# A helical minibinder on the strands and loop of a VOC domain

A tryptophan lies among the methionines, leucines and phenylalanine of a patch of β-strands, close to a polar loop. This is the binding site on the target, a VOC domain-containing protein from Cyanobacteriota. Its partner is a helical minibinder of 63 residues.

Target sequence: MKFQSMVPMLAVADVGRSIHFYTQTLGFQLMGLLENGGKPFWARFKADEDVELMVTTRDANDDRAEGEFRDVVLYFYPESVERVRAHLIDSGMVVGKTVVTFYGMNEIRITDPDGYELCFGENAQLQEA

Starting binder: MTNDELFQAMKQAALKAIRERLKDPEKAKSYVALLEKIEKIVDPEDRYRKARTLMPYLWDDLQ

Backbone model:
């Protein structure tokens, strides 16, 4: 069995708010957009070759409180966590220092407007903090 | 917005994209037929969720 790609589609309260976060704050490229009357209902973002995600308006039965954590973490493996961190700071986000985990990863974590956690990690060098 | 209203808004977004940007008339007929089939789903939550799954395929065909 072979797969060519996988692209998650996240249910969000406000696709326009998500577009702002993923494009202007994170610097991802807007690759697709479907809207009605100027209100977006679906969008697709590209962080890199083969690194994409989609968002769409959550259904009315989704009664999760604003910002309530979803049981999904999106793991990204950038070439440099520090460059991601620098970019986030330059975009105006309040970001803590990177953390070297007990399992040997240098990580930062942020949360999108809908409670989806994004983790950016790379293998930590020995003796680094 | 109710699930009925969400479905209608998404359907209109899809129909607009089809009318304005989808060049292949056979694919356009297929998407319209799919939207009509989805519209007949009785449960509004299921109907809206099915409409959402169509959007990435439609977008790929608009390119």
């Amino acid at each position: 069995m072979k797969f060519q790609s996988m692209v998650p589609m996240l249910a969000v309260a406000d696709v326009g708010r998500s577009i702002h976060f993923y494009t202007q704050t994170l610097g991802f490229q807007l690759m697709g957009l479907l809207e009605n009357g100027g209100k977006p209902f679906w969008a697709r973002f590209k962080a890199d070759e083969d690194v994409e995600l989609m968002v769409t308006t959550r259904d009315a039965n989704d009664d999760r409180a604003e910002g309530e954590f979803r049981d999904v973490v999106l793991y990204f493996y950038p070439e440099s966590v520090e460059r991601v961190r620098a970019h986030l700071i330059d975009s105006g986000m309040v970001v803590g220092k990177t953390v070297v985990t007990f399992y040997g990863m240098n990580e930062i974590r942020i949360t999108d407007p809908d409670g989806y956690e994004l983790c950016f990690g790379e293998n930590a060098q020995l003796q680094e903090a | 917005m109710t699930n009925d209203e969400l479905f209608q808004a998404m359907k209109q977004a899809a129909l607009k994209a089809i009318r304005e940007r989808l060049k292949d008339p056979e694919k356009a007929k297929s998407y319209v037929a799919l939207l009509e089939k989805i519209e007949k789903i009785v449960d509004p939550e299921d109907r809206y969720r099915k409409a959402r799954t169509l959007m990435p395929y439609l977008w790929d065909d608009l390119q």

All structures and binding outcomes here are computational estimates, and none has been measured.

Initially, binder helix 3 crosses that tryptophan, target Trp42, while helix 1 lies along target Phe41 and Asn36. Both helices reach the target loop from Arg58 to Asn61. Every mutation is in the binder, and each mutant is compared with its parent, the best design up to that point.

## The loop and the edge of the strands

The mutant carrying Ala9Glu, Glu45Asp and Tyr48Leu is predicted to impair binding. In the parent, Ala9 rests on target Phe41, Glu45 lies near the like charge of target Asp59, and Tyr48 hydrogen-bonds to the backbone of target Thr57. Leucine cannot make that bond, but the mutant has no reliable pose, and the three effects cannot be separated.

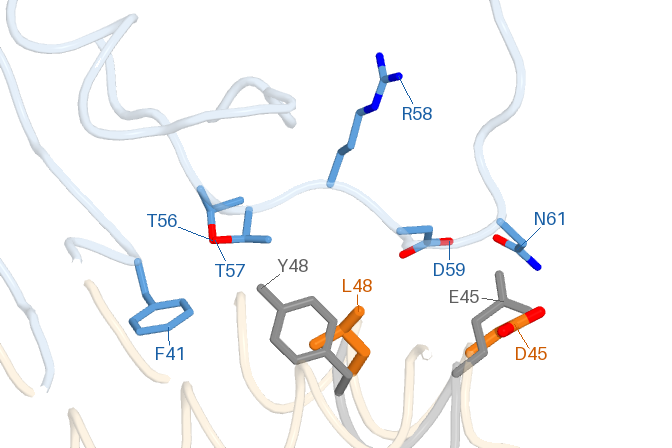
Tyr48Leu and Glu45Asp near target Thr57, Asp59 and Asn61, with old side chains gray, new ones orange and target residues blue. Each close-up shows one of several predicted models, with close polar atoms joined by dashes; only those that persist from model to model count as bonds in the text.

With Leu6Glu, Met55Ile and Leu62Arg, the modelled interface deteriorates sharply. The parent's Leu6 lies against target Asp59, Met55 covers target Leu34 and Trp42, and Leu62 is peripheral. Glutamate might repel Asp59 and branched isoleucine might fit less well than flexible methionine, though no dependable pose confirms either idea.

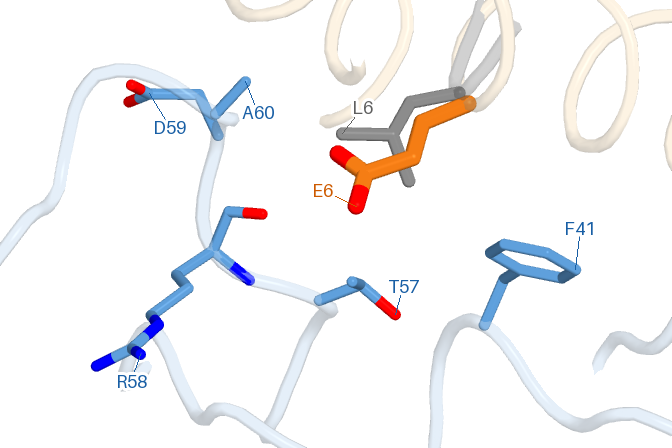
Leu6Glu beside target Thr57, Asp59 and Ala60, with the mutant overlaid on the parent's pose.

Gln12Glu leaves computed binding about level. Where glutamine only brushes target Asn36, glutamate hydrogen-bonds to it, as does the backbone of binder Ala9. Such bonds may do little more than replace bonds to water. The parent is retained.

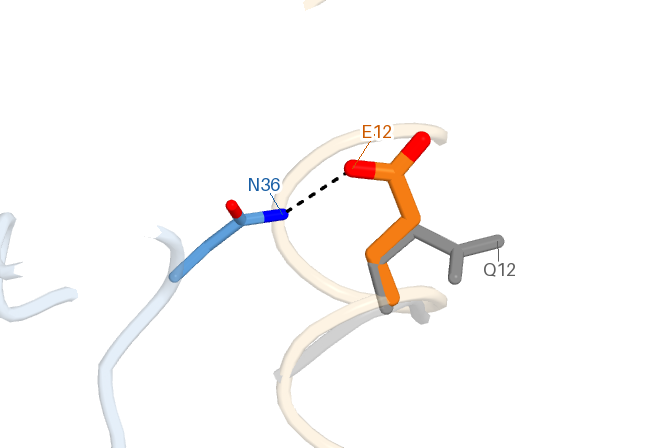
Gln12Glu beside target Asn36.

Leu6Gly is expected to reduce affinity. It removes the side chain lying against target Asp59, and the placement of the binder becomes uncertain. Leucine's bulk probably helps seat helix 1 against the loop.

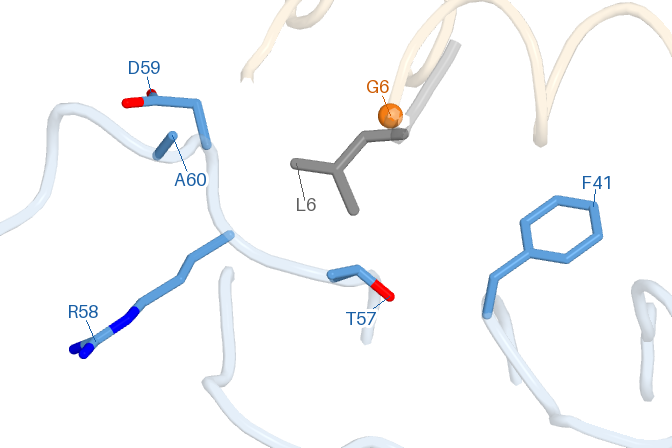
Leu6Gly near target Thr57, Asp59 and Ala60.

Computed binding drops steeply with Asn3Val. The asparagine hydrogen-bonds to target Asn61 and the backbone of target Ala60, which valine's hydrocarbon side chain cannot do. No trustworthy pose emerges, suggesting that these bonds anchor the start of helix 1.

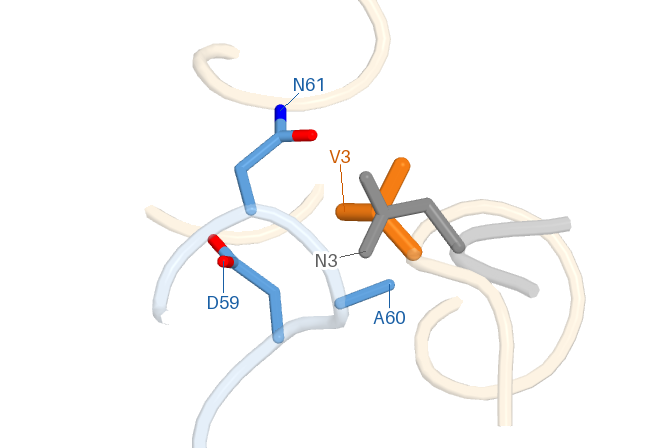
Asn3Val beside target Ala60 and Asn61.

## Helix 1 over Phe41 and Asn36

Ala9Gly is predicted to improve binding. Position 9 gives up its contact with target Phe41 and only grazes target Asn36. Binder Ala13 and Met55 now reach Phe41, with Ala13 leaving target Glu35. Removing a methyl group apparently lets the neighbours settle around the ring. This mutant becomes the parent.

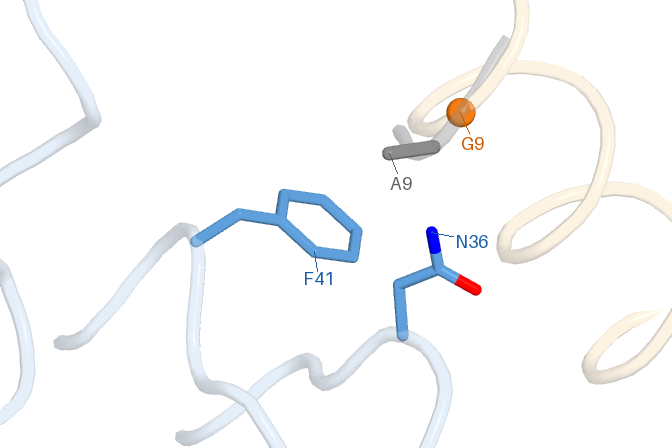
Ala9Gly beside target Asn36 and Phe41.

With Ala13Gly, the modelled interface improves, and the mutation is kept. The alanine touches target Asn36 and Phe41, whereas glycine hardly meets them or target Glu35. Glycine usually destabilizes a helix, and although it might allow a closer approach here, the contacts do not explain the gain.

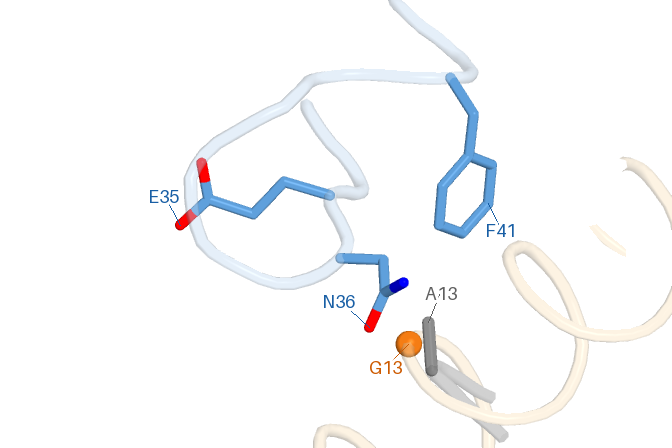
Ala13Gly near target Glu35, Asn36 and Phe41.

## The loop around Asp59

Together, Asp4Glu, Gln12Glu and Glu45Gln are expected to enhance affinity. Position 4 makes no lasting target contact in either form, and Glu12 now leans on target Asn36. Gln45 replaces a negative charge near target Asp59 with an amide that hydrogen-bonds to it, while still touching target Asn61. Relief of repulsion is plausible, though no mutation here can take sole credit. All three are carried forward.

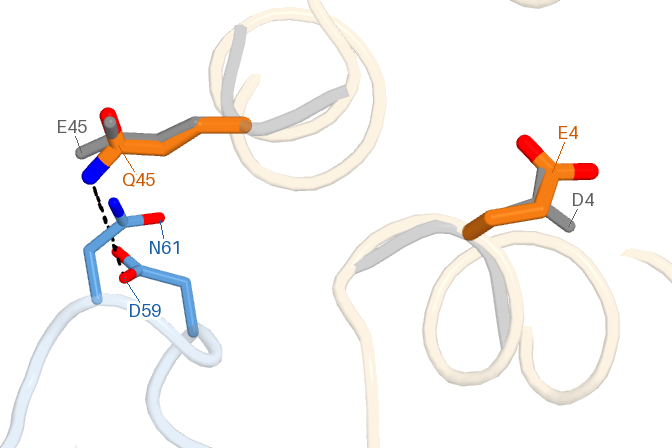
Glu45Gln and Asp4Glu, shown with target Asp59 and Asn61.

Tyr48Leu on its own makes computed binding go down. Tyrosine lies against target Thr57 and Asp59 and bonds to the Thr57 backbone, while the shorter leucine scarcely reaches the loop. Binder Leu6 shifts from Asp59 to Thr57, and Gln45 forms a hydrogen bond to target Asn61, but in this parent those adjustments seem not to compensate.

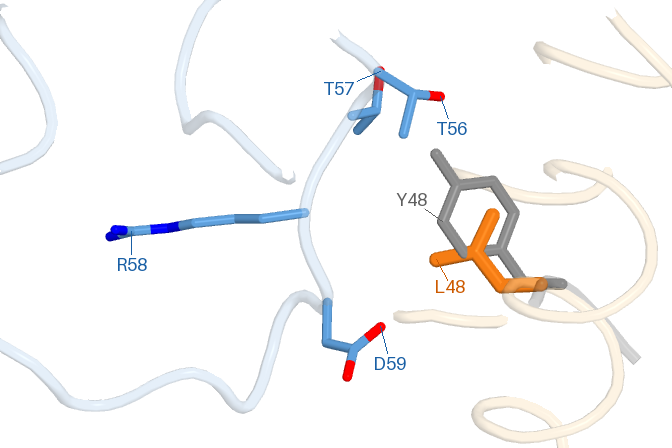
Tyr48Leu beside target Thr57, Arg58 and Asp59.

Tyr48Glu is predicted to impair binding severely. It too loses the tyrosine's contacts, and it places a carboxylate near target Asp59. Binder Asn3 also loses its hydrogen bonds to target Ala60 and Asn61, so the repulsion may unsettle the grip on the whole loop.

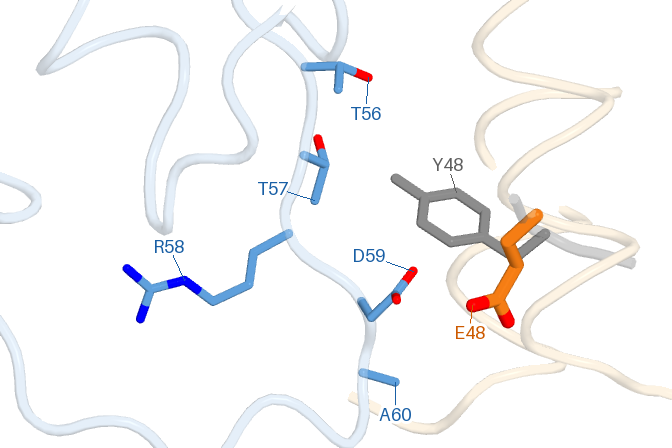
Tyr48Glu near target Thr57, Asp59 and Ala60.

## The hydrophobic face around Phe41 and Trp42

Met10Trp is expected to reduce affinity greatly. Both side chains contact target Phe41, but in the mutant binder Tyr48 no longer rests on target Thr57, while Pro56 reaches target Met9. The rigid indole may shift the binder, though these modest changes hardly account for so large a loss.

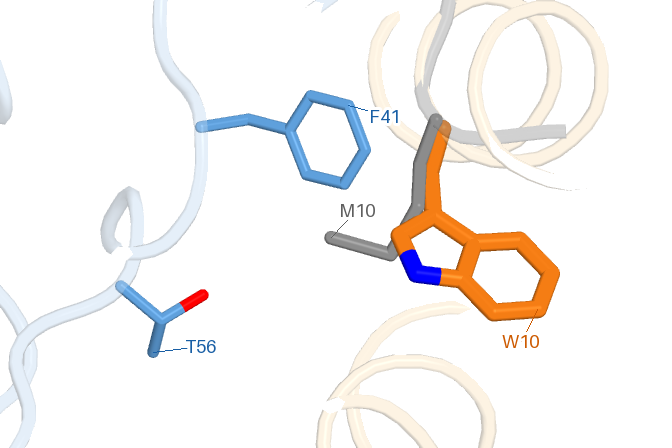
Met10Trp beside target Phe41 and Thr56.

The modelled interface deteriorates with Gly9Leu, Met10Val and Trp59Ile. Leu9 keeps the backbone hydrogen bond that Gly9 makes to target Asn36 in the parent, and adds contacts with that residue and target Lys39 and Phe41. Val10 still meets Phe41. Binder Trp59 spans target Met31 through Leu34 as well as Trp42, and bonds to the Met31 backbone; isoleucine retains only Leu34 and Trp42. That lost coverage is a likely contributor.

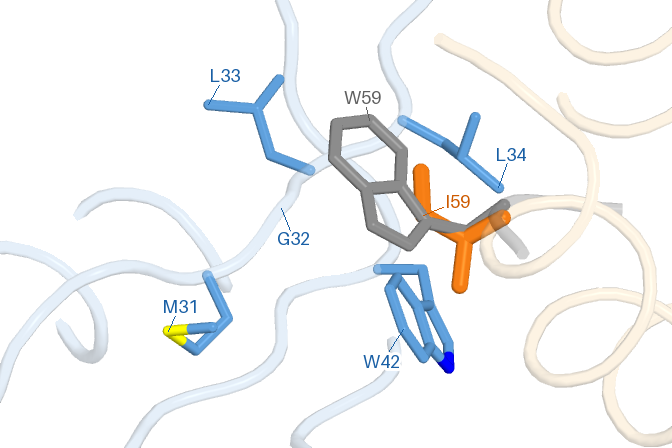
Trp59Ile over target Met31, Gly32, Leu33, Leu34 and Trp42.

Trp59Arg alone is predicted to impair binding. Arginine keeps the contact with target Trp42 but loses the strand from Met31 to Leu34, including the backbone hydrogen bond. The indole appears to suit this surface because it combines a broad nonpolar face with a well-placed donor.

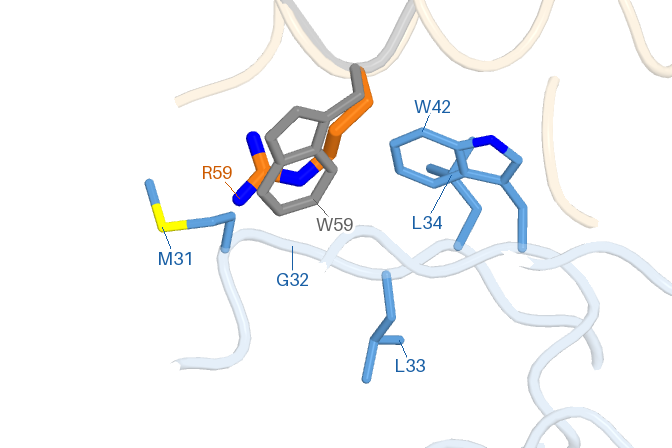
Trp59Arg over target Met31, Leu34 and Trp42.

## Between the loop and the strands

Gln45Ala has no appreciable effect on computed binding, so glutamine stays. Alanine gives up the hydrogen bond to target Asp59 and makes only slight contact with target Asn61. Any earlier benefit of Glu45Gln therefore probably comes from removing the charge rather than adding the bond.

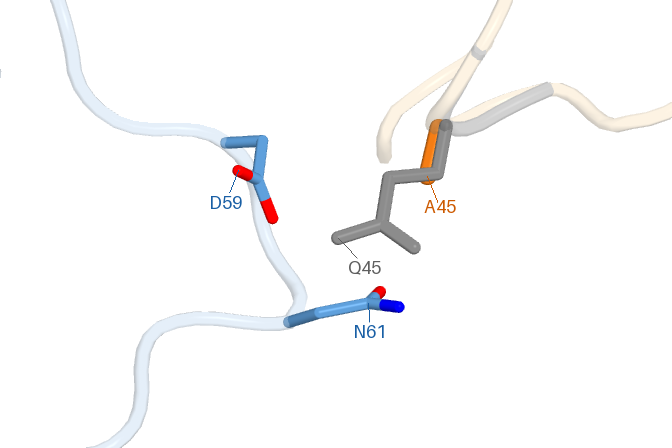
Gln45Ala near target Asp59 and Asn61.

Computed binding goes up with Ala14Leu, Leu34Gln and Tyr48Leu, and this mutant becomes the parent. Leu14 rests on target Phe41, which alanine hardly reaches. Binder position 34, in helix 2, has no persistent target contact before or after. Leu48 lacks the bond to target Thr57 but lies against target Asp59. Binder Arg52 regains a salt bridge to Asp59 that is present in the starting design, Leu6 moves onto Thr57, and Pro56 meets target Met9. Since Tyr48Leu alone is unfavorable, its companions presumably offset or alter its effect. Leu14 is the likelier candidate, but it is not tested separately.

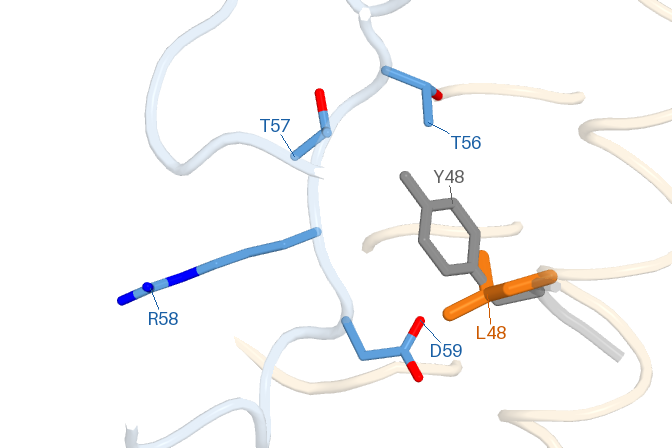
Tyr48Leu near target Thr56, Thr57 and Asp59.

With Pro56Tyr, the modelled interface deteriorates markedly. The compact proline nestles among target Met9, Trp42 and Met54, whereas tyrosine touches only Met54. Binder Trp59 also loses its bond to target Met31 and its contact with target Leu33, suggesting that the larger ring displaces this end of the helix. A new salt bridge from binder Lys16 to target Glu35 does not make up the loss.

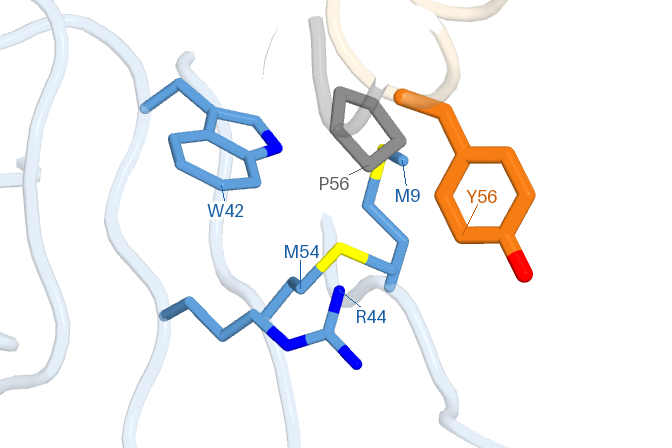
Pro56Tyr among target Met9, Trp42 and Met54.

Combining Gly9Ala, Glu12Ala and Arg52Glu is expected to reduce affinity. The alanines only skim target Asn36, losing the backbone bond from position 9 and the contact from Glu12. Glu52 pairs with target Arg58 but forfeits arginine's salt bridge to target Asp59 and its bond to the backbone of target Thr57. Binder Asn3 also switches its hydrogen bond from target Asn61 to Asp59. The new ion pair seems insufficient, although the loss cannot be assigned to one mutation.

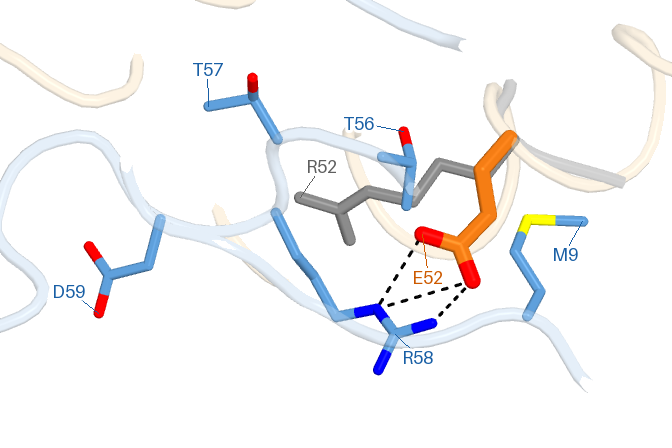
Arg52Glu near target Thr57, Arg58 and Asp59.

## The whole interface

The best design overall carries Asp4Glu, Ala9Gly, Gln12Glu, Ala13Gly, Ala14Leu, Leu34Gln, Glu45Gln and Tyr48Leu. It is predicted to bind far better than the starting design, with a confidently modelled interface.

Final binder: MTNEELFQGMKEGLLKAIRERLKDPEKAKSYVAQLEKIEKIVDPQDRLRKARTLMPYLWDDLQ

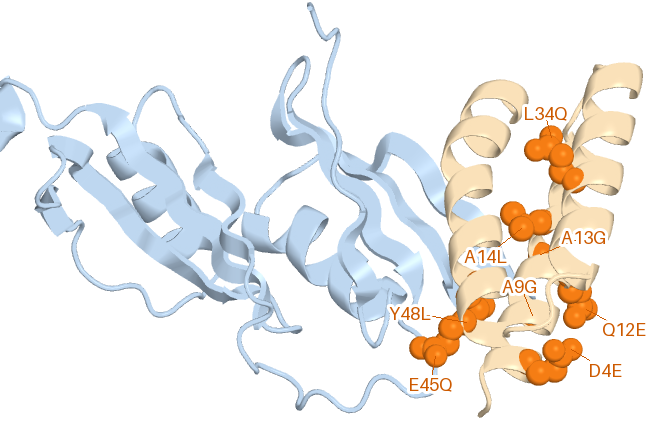
The final complex, with the target pale blue, the binder pale orange and side chains that differ from the start shown as orange spheres.

On the strands, the predictions favor closely fitted nonpolar residues: binder Trp59 across target Met31 to Leu34 and Trp42, compact Pro56 beside it, and Met55 over target Leu34, Phe41 and Trp42. Along target Asn36 and Phe41, they favor glycine at binder positions 9 and 13, with Met10 and probably Leu14 supplying contact with the ring.

At the loop, they favor the amide of binder Asn3, some bulk at position 6 and probably the positive charge of Arg52. Position 45 accepts neutral side chains of different sizes. At position 48, tyrosine is preferred in a direct comparison, and leucine succeeds only alongside other mutations. The changes to avoid, by these predictions, are acidic side chains facing target Asp59, large rings at binder positions 10 and 56, and loss of the backbone-bonding side chains of Asn3 and Trp59.